Q: Which surface of the ribosomal silencing factor RsfS, from Gammaproteobacteria, does this nanobody cover?

Target: MLREELKDFLADKADDMKAENIQIINVEGKSNVTDFMIVCTGTSKRHVASIAEHASEEVKKMGMDPLAMDGEEQGEWVILDMGTSMLHVMQEEQRELYQLEKLWG

Starting nanobody: QVQLVESGGGLVQAGGSLRLSCAASRSISGMLFIGWYRQAPGKQRELVADIMSNGSIIYADSVKGRFTIARDNAKNTAYLQMNSLKPEDTAVYYCNALNLGRPARWLWGQGTQVTVSS

Backbone model:
């Protein structure tokens, strides 16, 4: 899967699980660790974990191997690192507190 | 492996000050943020302060005006200056960071005890 397609695929899989306020942030030239950040919001610890797990399972079905997934046990902010794209699934409190769109936007 | 090591904890009387340090074994410029959580006995871990890669700072309401966070990228260290300490600030203070390296992951230090006597 091309990196341009991967960012959209991750957003689509977050949407499958009813993630809120999904935004794709192009960080090419702004970050040396990834090209795109996909930020979305879950409504509970379980919902946040479920969004990230679904996205991880779906990329694996497409033949890709995630570099990492972390934060699941806390459920406040889970990251799924795919290399060229990184999914951030956050509860609303963390989303409002850190405002990642303003950090990279 | 990137490691975070806290120092500067200890026993202090109410109204006193302490300065915590969190030294990283690698550059902190790759961390989205670096900061501090604390956990008192029988309570959940709570955010104290974070400093983000762009310099933005977040403080918990309970510490605003009393605590100051800073980072020194050249020394790969974050600092938490704690002034006007109260018994309610007694906790284990943990340095934490979100490292966006390869692979991206959450990092936690071992914790340092801060005890504020009345």
């Amino acid at each position: 899967m091309l990196r341009e397609e991967l960012k959209d695929f991750l957003a689509d899989k977050a949407d499958d699980m009813k993630a809120e306020n999904i935004q794709i942030i192009n960080v090419e030239g702004k970050s040396n660790v990834t090209d795109f950040m996909i930020v979305c919001t879950g409504t509970s610890k379980r919902h946040v974990a479920s969004i990230a797990e679904h996205a991880s399972e779906e990329v694996k079905k497409m033949g890709m191997d995630p570099l990492a997934m972390d934060g699941e046990e806390q459920g406040e902010w889970v990251i799924l690192d795919m290399g060229t794209s990184m999914l951030h699934v956050m509860q609303e409190e963390q989303r409002e507190l850190y405002q990642l769109e303003k950090l990279w936007g | 492996q990137v490691q975070l090591v806290e120092s500067g904890g200890g026993l202090v009387q109410a109204g006193g000050s302490l300065r915590l340090s969190c030294a990283a074994s690698r550059s902190i410029s790759g961390m989205l943020f670096i900061g501090w959580y604390r956990q008192a006995p029988g309570k959940q871990r709570e955010l104290v302060a974070d400093i983000m890669s762009n310099g933005s700072i977040i403080y918990a309401d309970s510490v605003k005006g009393r605590f100051t966070i800073a980072r020194d990228n050249a020394k790969n260290t974050a600092y938490l200056q704690m002034n006007s300490l109260k018994p309610e600030d007694t906790a284990v203070y943990y340095c934490n960071a979100l490292n966006l390296g390869r692979p991206a992951r959450w990092l936690w230090g071992q914790g340092t005890q801060v005890t504020v006597s009345s």

A: It covers a strand surface bearing target Trp77, Ile79, Asp70 and Asp81, and a helical patch including target Leu97, Tyr98, Leu103 and Trp104. Numbering is sequential along each chain, not by an antibody scheme. All structures and outcomes here are computed, with no experimental confirmation.

Q: The first trial is Trp106→Ala in the binder's CDR3. The tryptophan lies against target Asp70 and Trp77, hydrogen-bonding to the latter's backbone. Does the variant gain or lose predicted affinity?

A: It loses a great deal, so the start remains the incumbent, our best so far. No reliable binding arrangement emerges, probably because a methyl group cannot replace a broad aromatic surface.

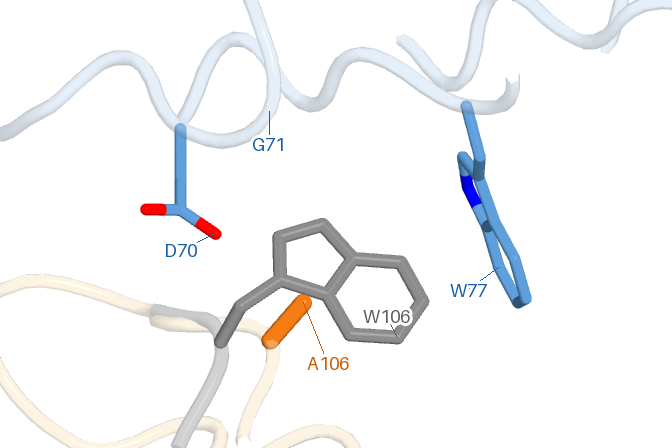
Trp106→Ala near target Asp70, Gly71 and Trp77, with the old side chain gray, the new one orange and target residues blue. Each close-up shows one of several predicted models, with close polar atoms joined by dashes; some don't hold up in repeat predictions, and the text doesn't count them.

Q: Asp50→Gly + Trp106→Arg changes that tryptophan and a CDR2 aspartate that hydrogen-bonds to target Tyr98. Is it predicted to bind less well than the incumbent?

A: Yes, far less well. The nanobody cannot be placed with confidence. Glycine has no side chain to accept a hydrogen bond and arginine lacks a ring, so either could be responsible.

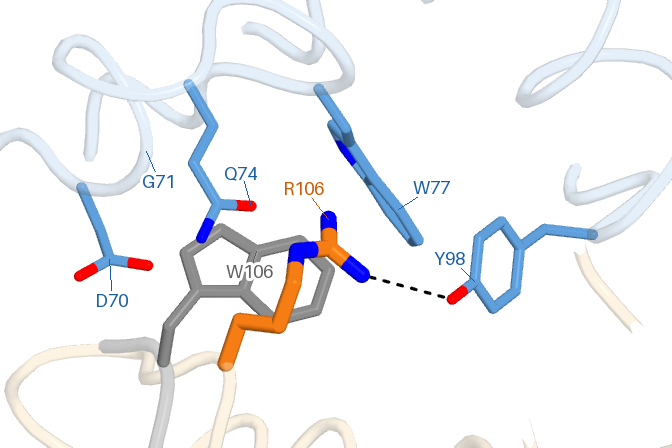
Trp106→Arg with target Asp70, Gly71 and Trp77.

Q: In Phe33→Trp + Asn54→Asp, the original CDR1 phenylalanine touches target Trp77 and Tyr98, and the CDR2 asparagine touches target Leu103. Would I regret ordering it?

A: Probably; predicted binding gets worse. The new contacts are uncertain. Tryptophan may be too bulky beside two target rings, though this trial cannot separate the mutations.

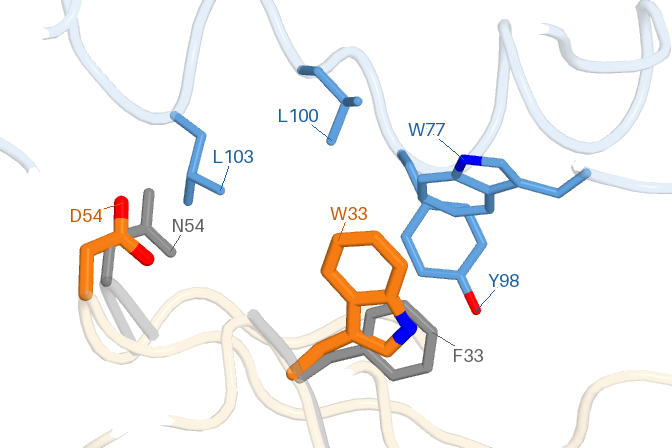
Phe33→Trp + Asn54→Asp with target Trp77, Tyr98 and Leu103.

Q: Take Phe33→Tyr + Leu98→Ala + Arg105→Val. In CDR3, Leu98 rests on target Trp77 and Ile79, while binder Arg105 grazes target Asp70 and Ile79. Does this hurt or help?

A: It hurts predicted binding badly, leaving no dependable pose. Shrinking the leucine could leave a hydrophobic gap, but the other mutations may contribute.

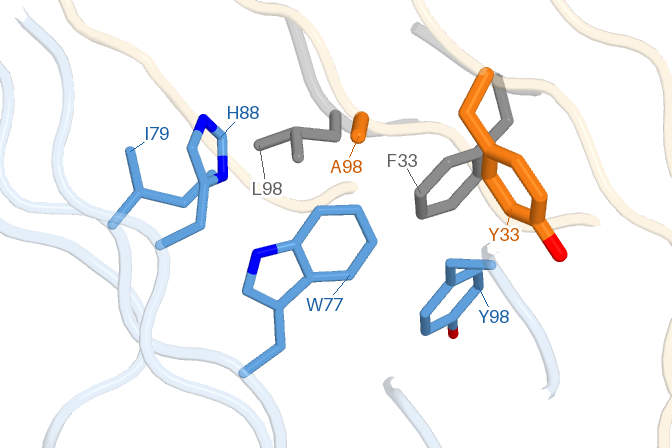
Phe33→Tyr + Leu98→Ala with target Trp77, Ile79 and Tyr98.

Q: Ile58→Leu + Leu98→Pro + Ala104→Ser changes that leucine again. The CDR2 isoleucine contacts target Leu97 and Tyr98, and the CDR3 alanine meets target Asp81 and Met86. Is affinity gained or lost?

A: Predicted affinity falls sharply, and the contacts cannot be trusted. Proline removes a backbone hydrogen-bond donor and might distort CDR3, although its effect is not isolated.

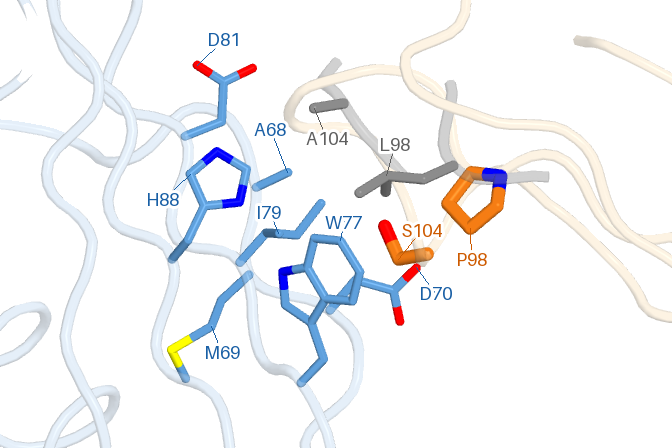
Ala104→Ser + Leu98→Pro laid onto the earlier design's pose, with target Trp77, Ile79 and Asp81.

Q: Gly30→Asp + Asn54→Asp replaces a CDR1 glycine with no steady contact and the asparagine beside target Leu103. Does it bind less well in the prediction?

A: No, it is predicted to bind far better and becomes the incumbent. Binder Asp30 makes no steady contact here, and Asp54 still touches target Leu103. Binder Met52, Arg102 and Pro103 each lose some packing, so contacts do not explain the gain, and neither mutation alone can be credited. With Asp54 tolerated here, Phe33→Trp looks the likelier cause of the earlier loss.

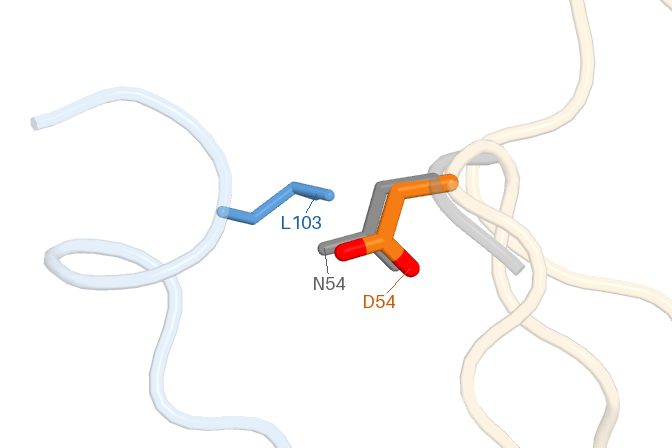
Asn54→Asp beside target Leu103.

Q: Pro103→Gly replaces a CDR3 proline that now only brushes target Ala68. Is that an order I'd regret?

A: Probably; modelled binding worsens. Binder Gly103 and Ala104 gain backbone hydrogen bonds to target Asp81, but binder Arg102 loses its bonds to the backbones of target Val33 and Gly83. The rigid proline may keep that arginine in position.

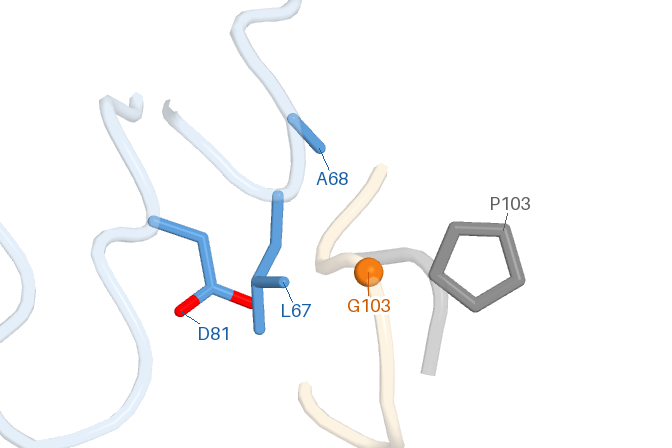
Pro103→Gly with target Leu67, Ala68 and Asp81.

Q: Asp50→Val + Leu98→Ile + Arg102→Tyr alters partners of target Tyr98 and Trp77, plus that arginine, which also forms a salt bridge with target Asp81. Does it hurt or help?

A: It hurts greatly in the prediction, and no convincing complex forms. Valine cannot replace the aspartate's hydrogen bond, nor tyrosine the arginine's charge, so lost polar pairing is a plausible cause.

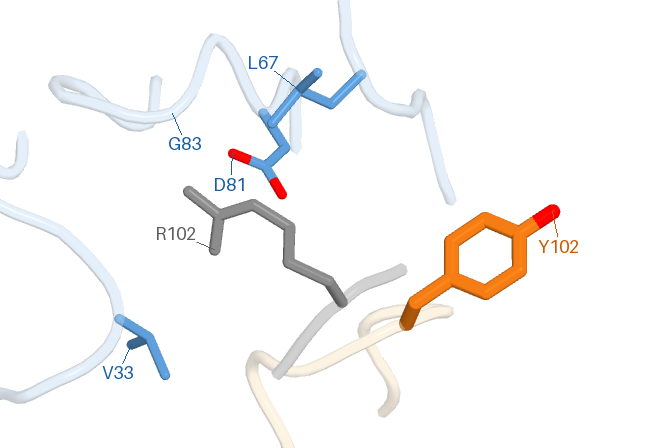
Arg102→Tyr with target Val33, Leu67, Asp81 and Gly83.

Q: Arg105→Lys swaps a CDR3 residue that now leans on target Asp70. Does affinity rise or fall?

A: Predicted affinity rises, and the lysine joins the incumbent. It keeps the positive charge near target Asp70, but only skims that residue and Ile79. The contacts offer no clear reason for the improvement.

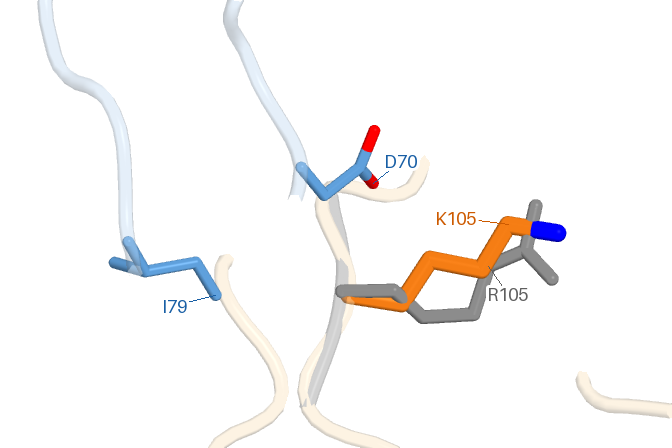
Arg105→Lys with target Asp70 and Ile79.

Q: In Met52→Leu + Ser56→Thr + Pro103→Gly, the CDR2 methionine touches target Tyr98, while the CDR2 serine and the proline have no steady contact. Is predicted binding weaker?

A: Yes, much weaker. The leucine still meets target Tyr98, and the threonine finds no steady partner. Binder Arg102 again loses its hydrogen bond to target Val33, along with some packing, which would fit a loosened CDR3.

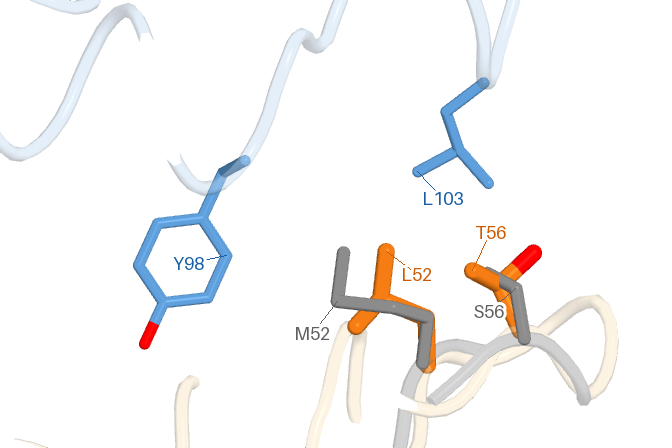
Met52→Leu + Ser56→Thr with target Tyr98 and Leu103.

Q: Would I regret Ile58→Pro, where the isoleucine covers target Leu97 and Tyr98?

A: Probably; computed binding is far worse. Proline reaches target Leu97 but no longer Tyr98, and binder Arg102 loses packing against target Asp81. The isoleucine seems to help enclose the tyrosine, though proline could also strain the backbone.

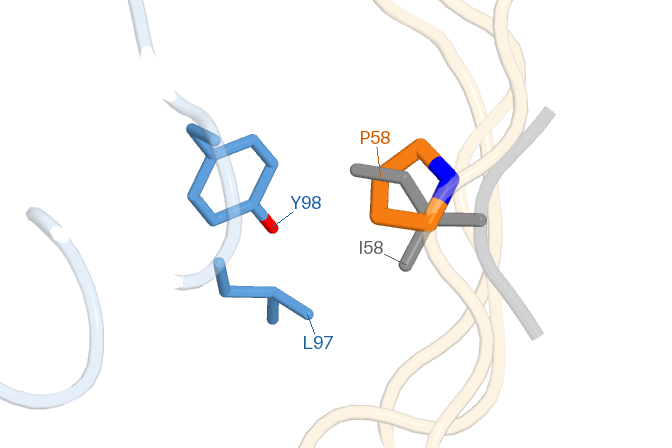
Ile58→Pro with target Leu97 and Tyr98.

Q: Met52→Leu + Arg102→Gly + Lys105→Arg changes the methionine on target Tyr98, the arginine paired with target Asp81 and the lysine near target Asp70. Does it help or hurt?

A: It hurts predicted binding. The leucine touches target Tyr98 and Leu103, and binder Pro103 and Ala104 gain contacts, perhaps partly offsetting the missing salt bridge and hydrogen bonds. Undoing the favorable lysine may cost something too.

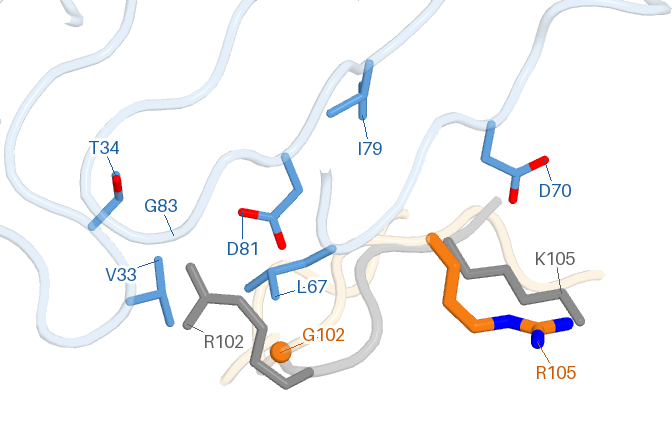
Arg102→Gly + Lys105→Arg with target Val33, Asp70, Asp81 and Gly83.

Q: What about Met52→Leu + Pro103→Gly, changing just the methionine on target Tyr98 and the proline without a steady partner? Is affinity gained or lost?

A: Much predicted affinity is lost, so this pair fares badly even without Ser56→Thr. The leucine contacts target Tyr98 and Leu103, but binder Arg102 loses its hydrogen bond to target Val33 and its salt bridge. Glycine's flexibility is again the likely cause.

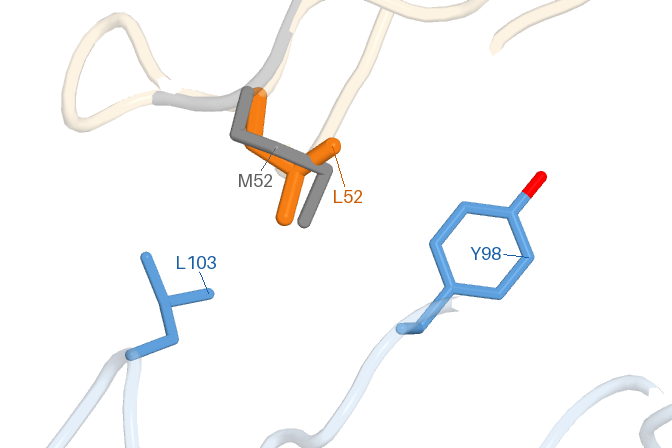
Met52→Leu with target Tyr98 and Leu103.

Q: Ile58→Phe + Lys105→His replaces the isoleucine on target Leu97 and Tyr98 and the lysine grazing target Asp70 and Ile79. Does it bind less well?

A: Yes, far less well, as modelled. The histidine keeps those light contacts, but phenylalanine, like proline, misses target Tyr98. In the binder's framework, Tyr37 loses a hydrogen bond to that tyrosine and Leu47 loses contact with target Leu97. The bulky ring may disturb this whole corner.

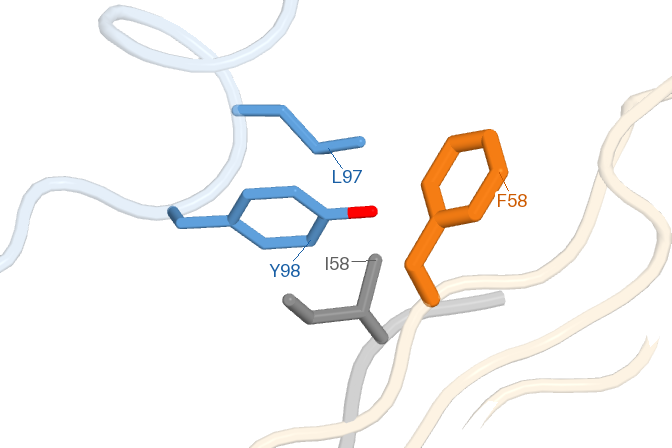
Ile58→Phe with target Leu97 and Tyr98.

Q: Consider Asp50→Tyr + Leu100→Asn + Arg102→Val. Besides the partners of target Tyr98 and Asp81, it changes a CDR3 leucine nestled against target Val33, Met86 and Trp104. Would I regret it?

A: Probably; expected binding drops steeply, with no credible placement. Two polar pairings are disturbed and an amide faces a hydrophobic patch, any of which might account for it.

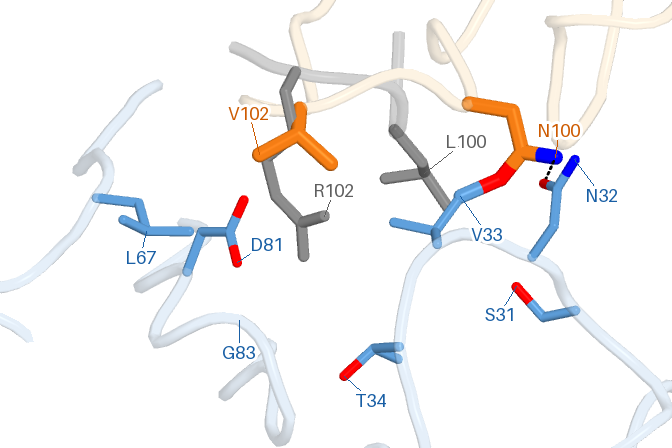
Leu100→Asn + Arg102→Val with target Val33, Leu67 and Asp81.

Q: Does Asp50→Val + Leu98→Phe hurt or help? The aspartate bonds to target Tyr98, and the leucine sits on target Trp77 and Ile79.

A: It hurts predicted binding severely, and the pose is unresolved. Valine cannot accept the hydrogen bond, and phenylalanine may crowd the strand surface. Their shares of the loss are unknown.

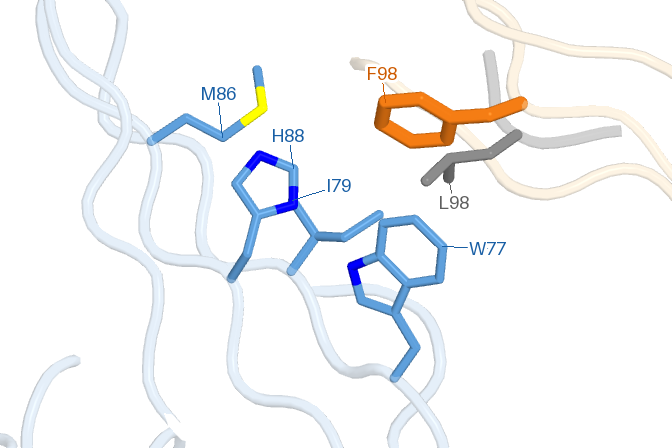
Leu98→Phe with target Trp77, Ile79, Met86 and His88.

Q: In Met31→Phe + Met52→Leu + Trp106→Tyr, the CDR1 methionine has no steady contact, the other touches target Tyr98, and the tryptophan lies on target Asp70 and Trp77. Does affinity rise or fall?

A: Predicted affinity rises, and all three enter the incumbent. Binder Tyr106 preserves the hydrogen bonds to target Asp70 and the Trp77 backbone, and now rests against target Asp70 and Gly71. Unlike alanine or arginine, it offers a ring carrying a hydrogen-bond donor, which may be why it fits.

Binder Phe31 has no steady contact, and Leu52 stays on target Tyr98. Binder Leu32 gains contact with target Leu100, while binder Tyr37 loses its hydrogen bond. No single mutation can claim the gain.

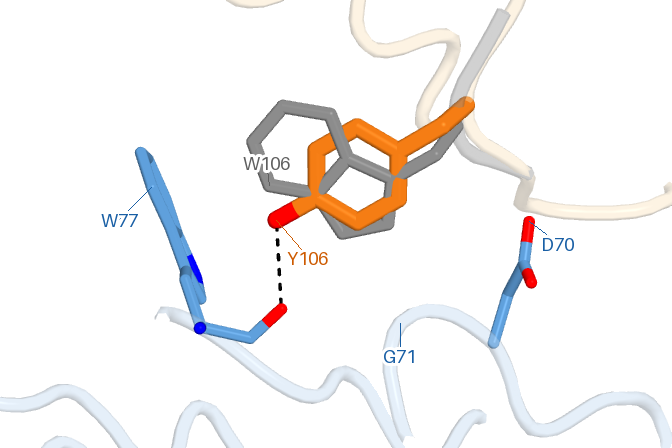
Trp106→Tyr with target Asp70, Gly71 and Trp77.

Q: Phe33→Pro + Pro103→Gly replaces the ring against target Trp77 and Tyr98 and the proline just reaching target Ala68. Is it predicted to bind less well?

A: Yes, far less well, and the incumbent stands. There is no trustworthy pose to inspect, but lost aromatic packing plausibly compounds a more flexible CDR3.

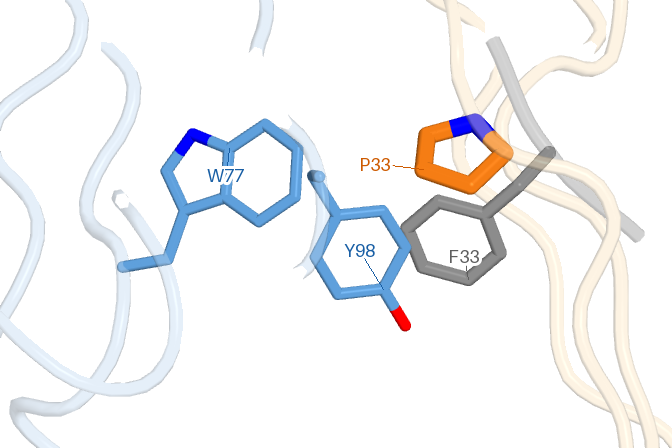
Phe33→Pro laid onto the earlier design's pose, with target Trp77 and Tyr98.

Q: Which design comes out best overall?

A: The one carrying Gly30→Asp + Met31→Phe + Met52→Leu + Asn54→Asp + Arg105→Lys + Trp106→Tyr. It is predicted to bind far better than the start, with a confidently modelled interface in which binder Asp30 now touches target Val33.

Final nanobody: QVQLVESGGGLVQAGGSLRLSCAASRSISDFLFIGWYRQAPGKQRELVADILSDGSIIYADSVKGRFTIARDNAKNTAYLQMNSLKPEDTAVYYCNALNLGRPAKYLWGQGTQVTVSS

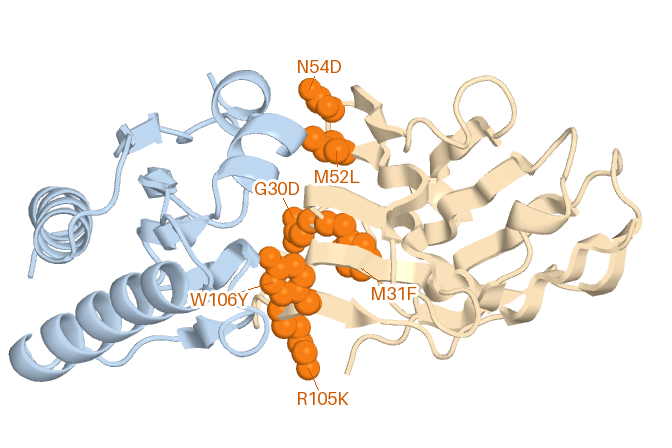
The final complex, with the target pale blue, the binder pale orange and side chains that differ from the start as orange spheres.

Q: What does this target want from a binder?

A: The predictions favor snug hydrophobic cover for its aromatic residues. Binder Leu32, Phe33 and Leu98 gather around target Trp77, and binder Leu32 and Leu100 meet target Trp104. Binder Phe33, Leu52 and Ile58 enclose target Tyr98, with binder Asp50 as its hydrogen-bond partner. Much of this rests on contacts and combined mutations, so individual requirements remain inferences.

Along CDR3, they favor Arg102 paired with target Asp81, a proline at 103 that seems to brace it, lysine over arginine at 105, and an aromatic hydrogen-bond donor at 106. They also favor binder Asp30 and Asp54 together, for reasons the contacts leave open.

In the binder, they disfavor alanine at 106, glycine at 103 and proline at 58, each unfavorable alone. Every combination that altered binder Phe33, Asp50, Ile58, Leu98, Leu100 or Arg102 also lost predicted affinity, so those side chains are the safest to keep.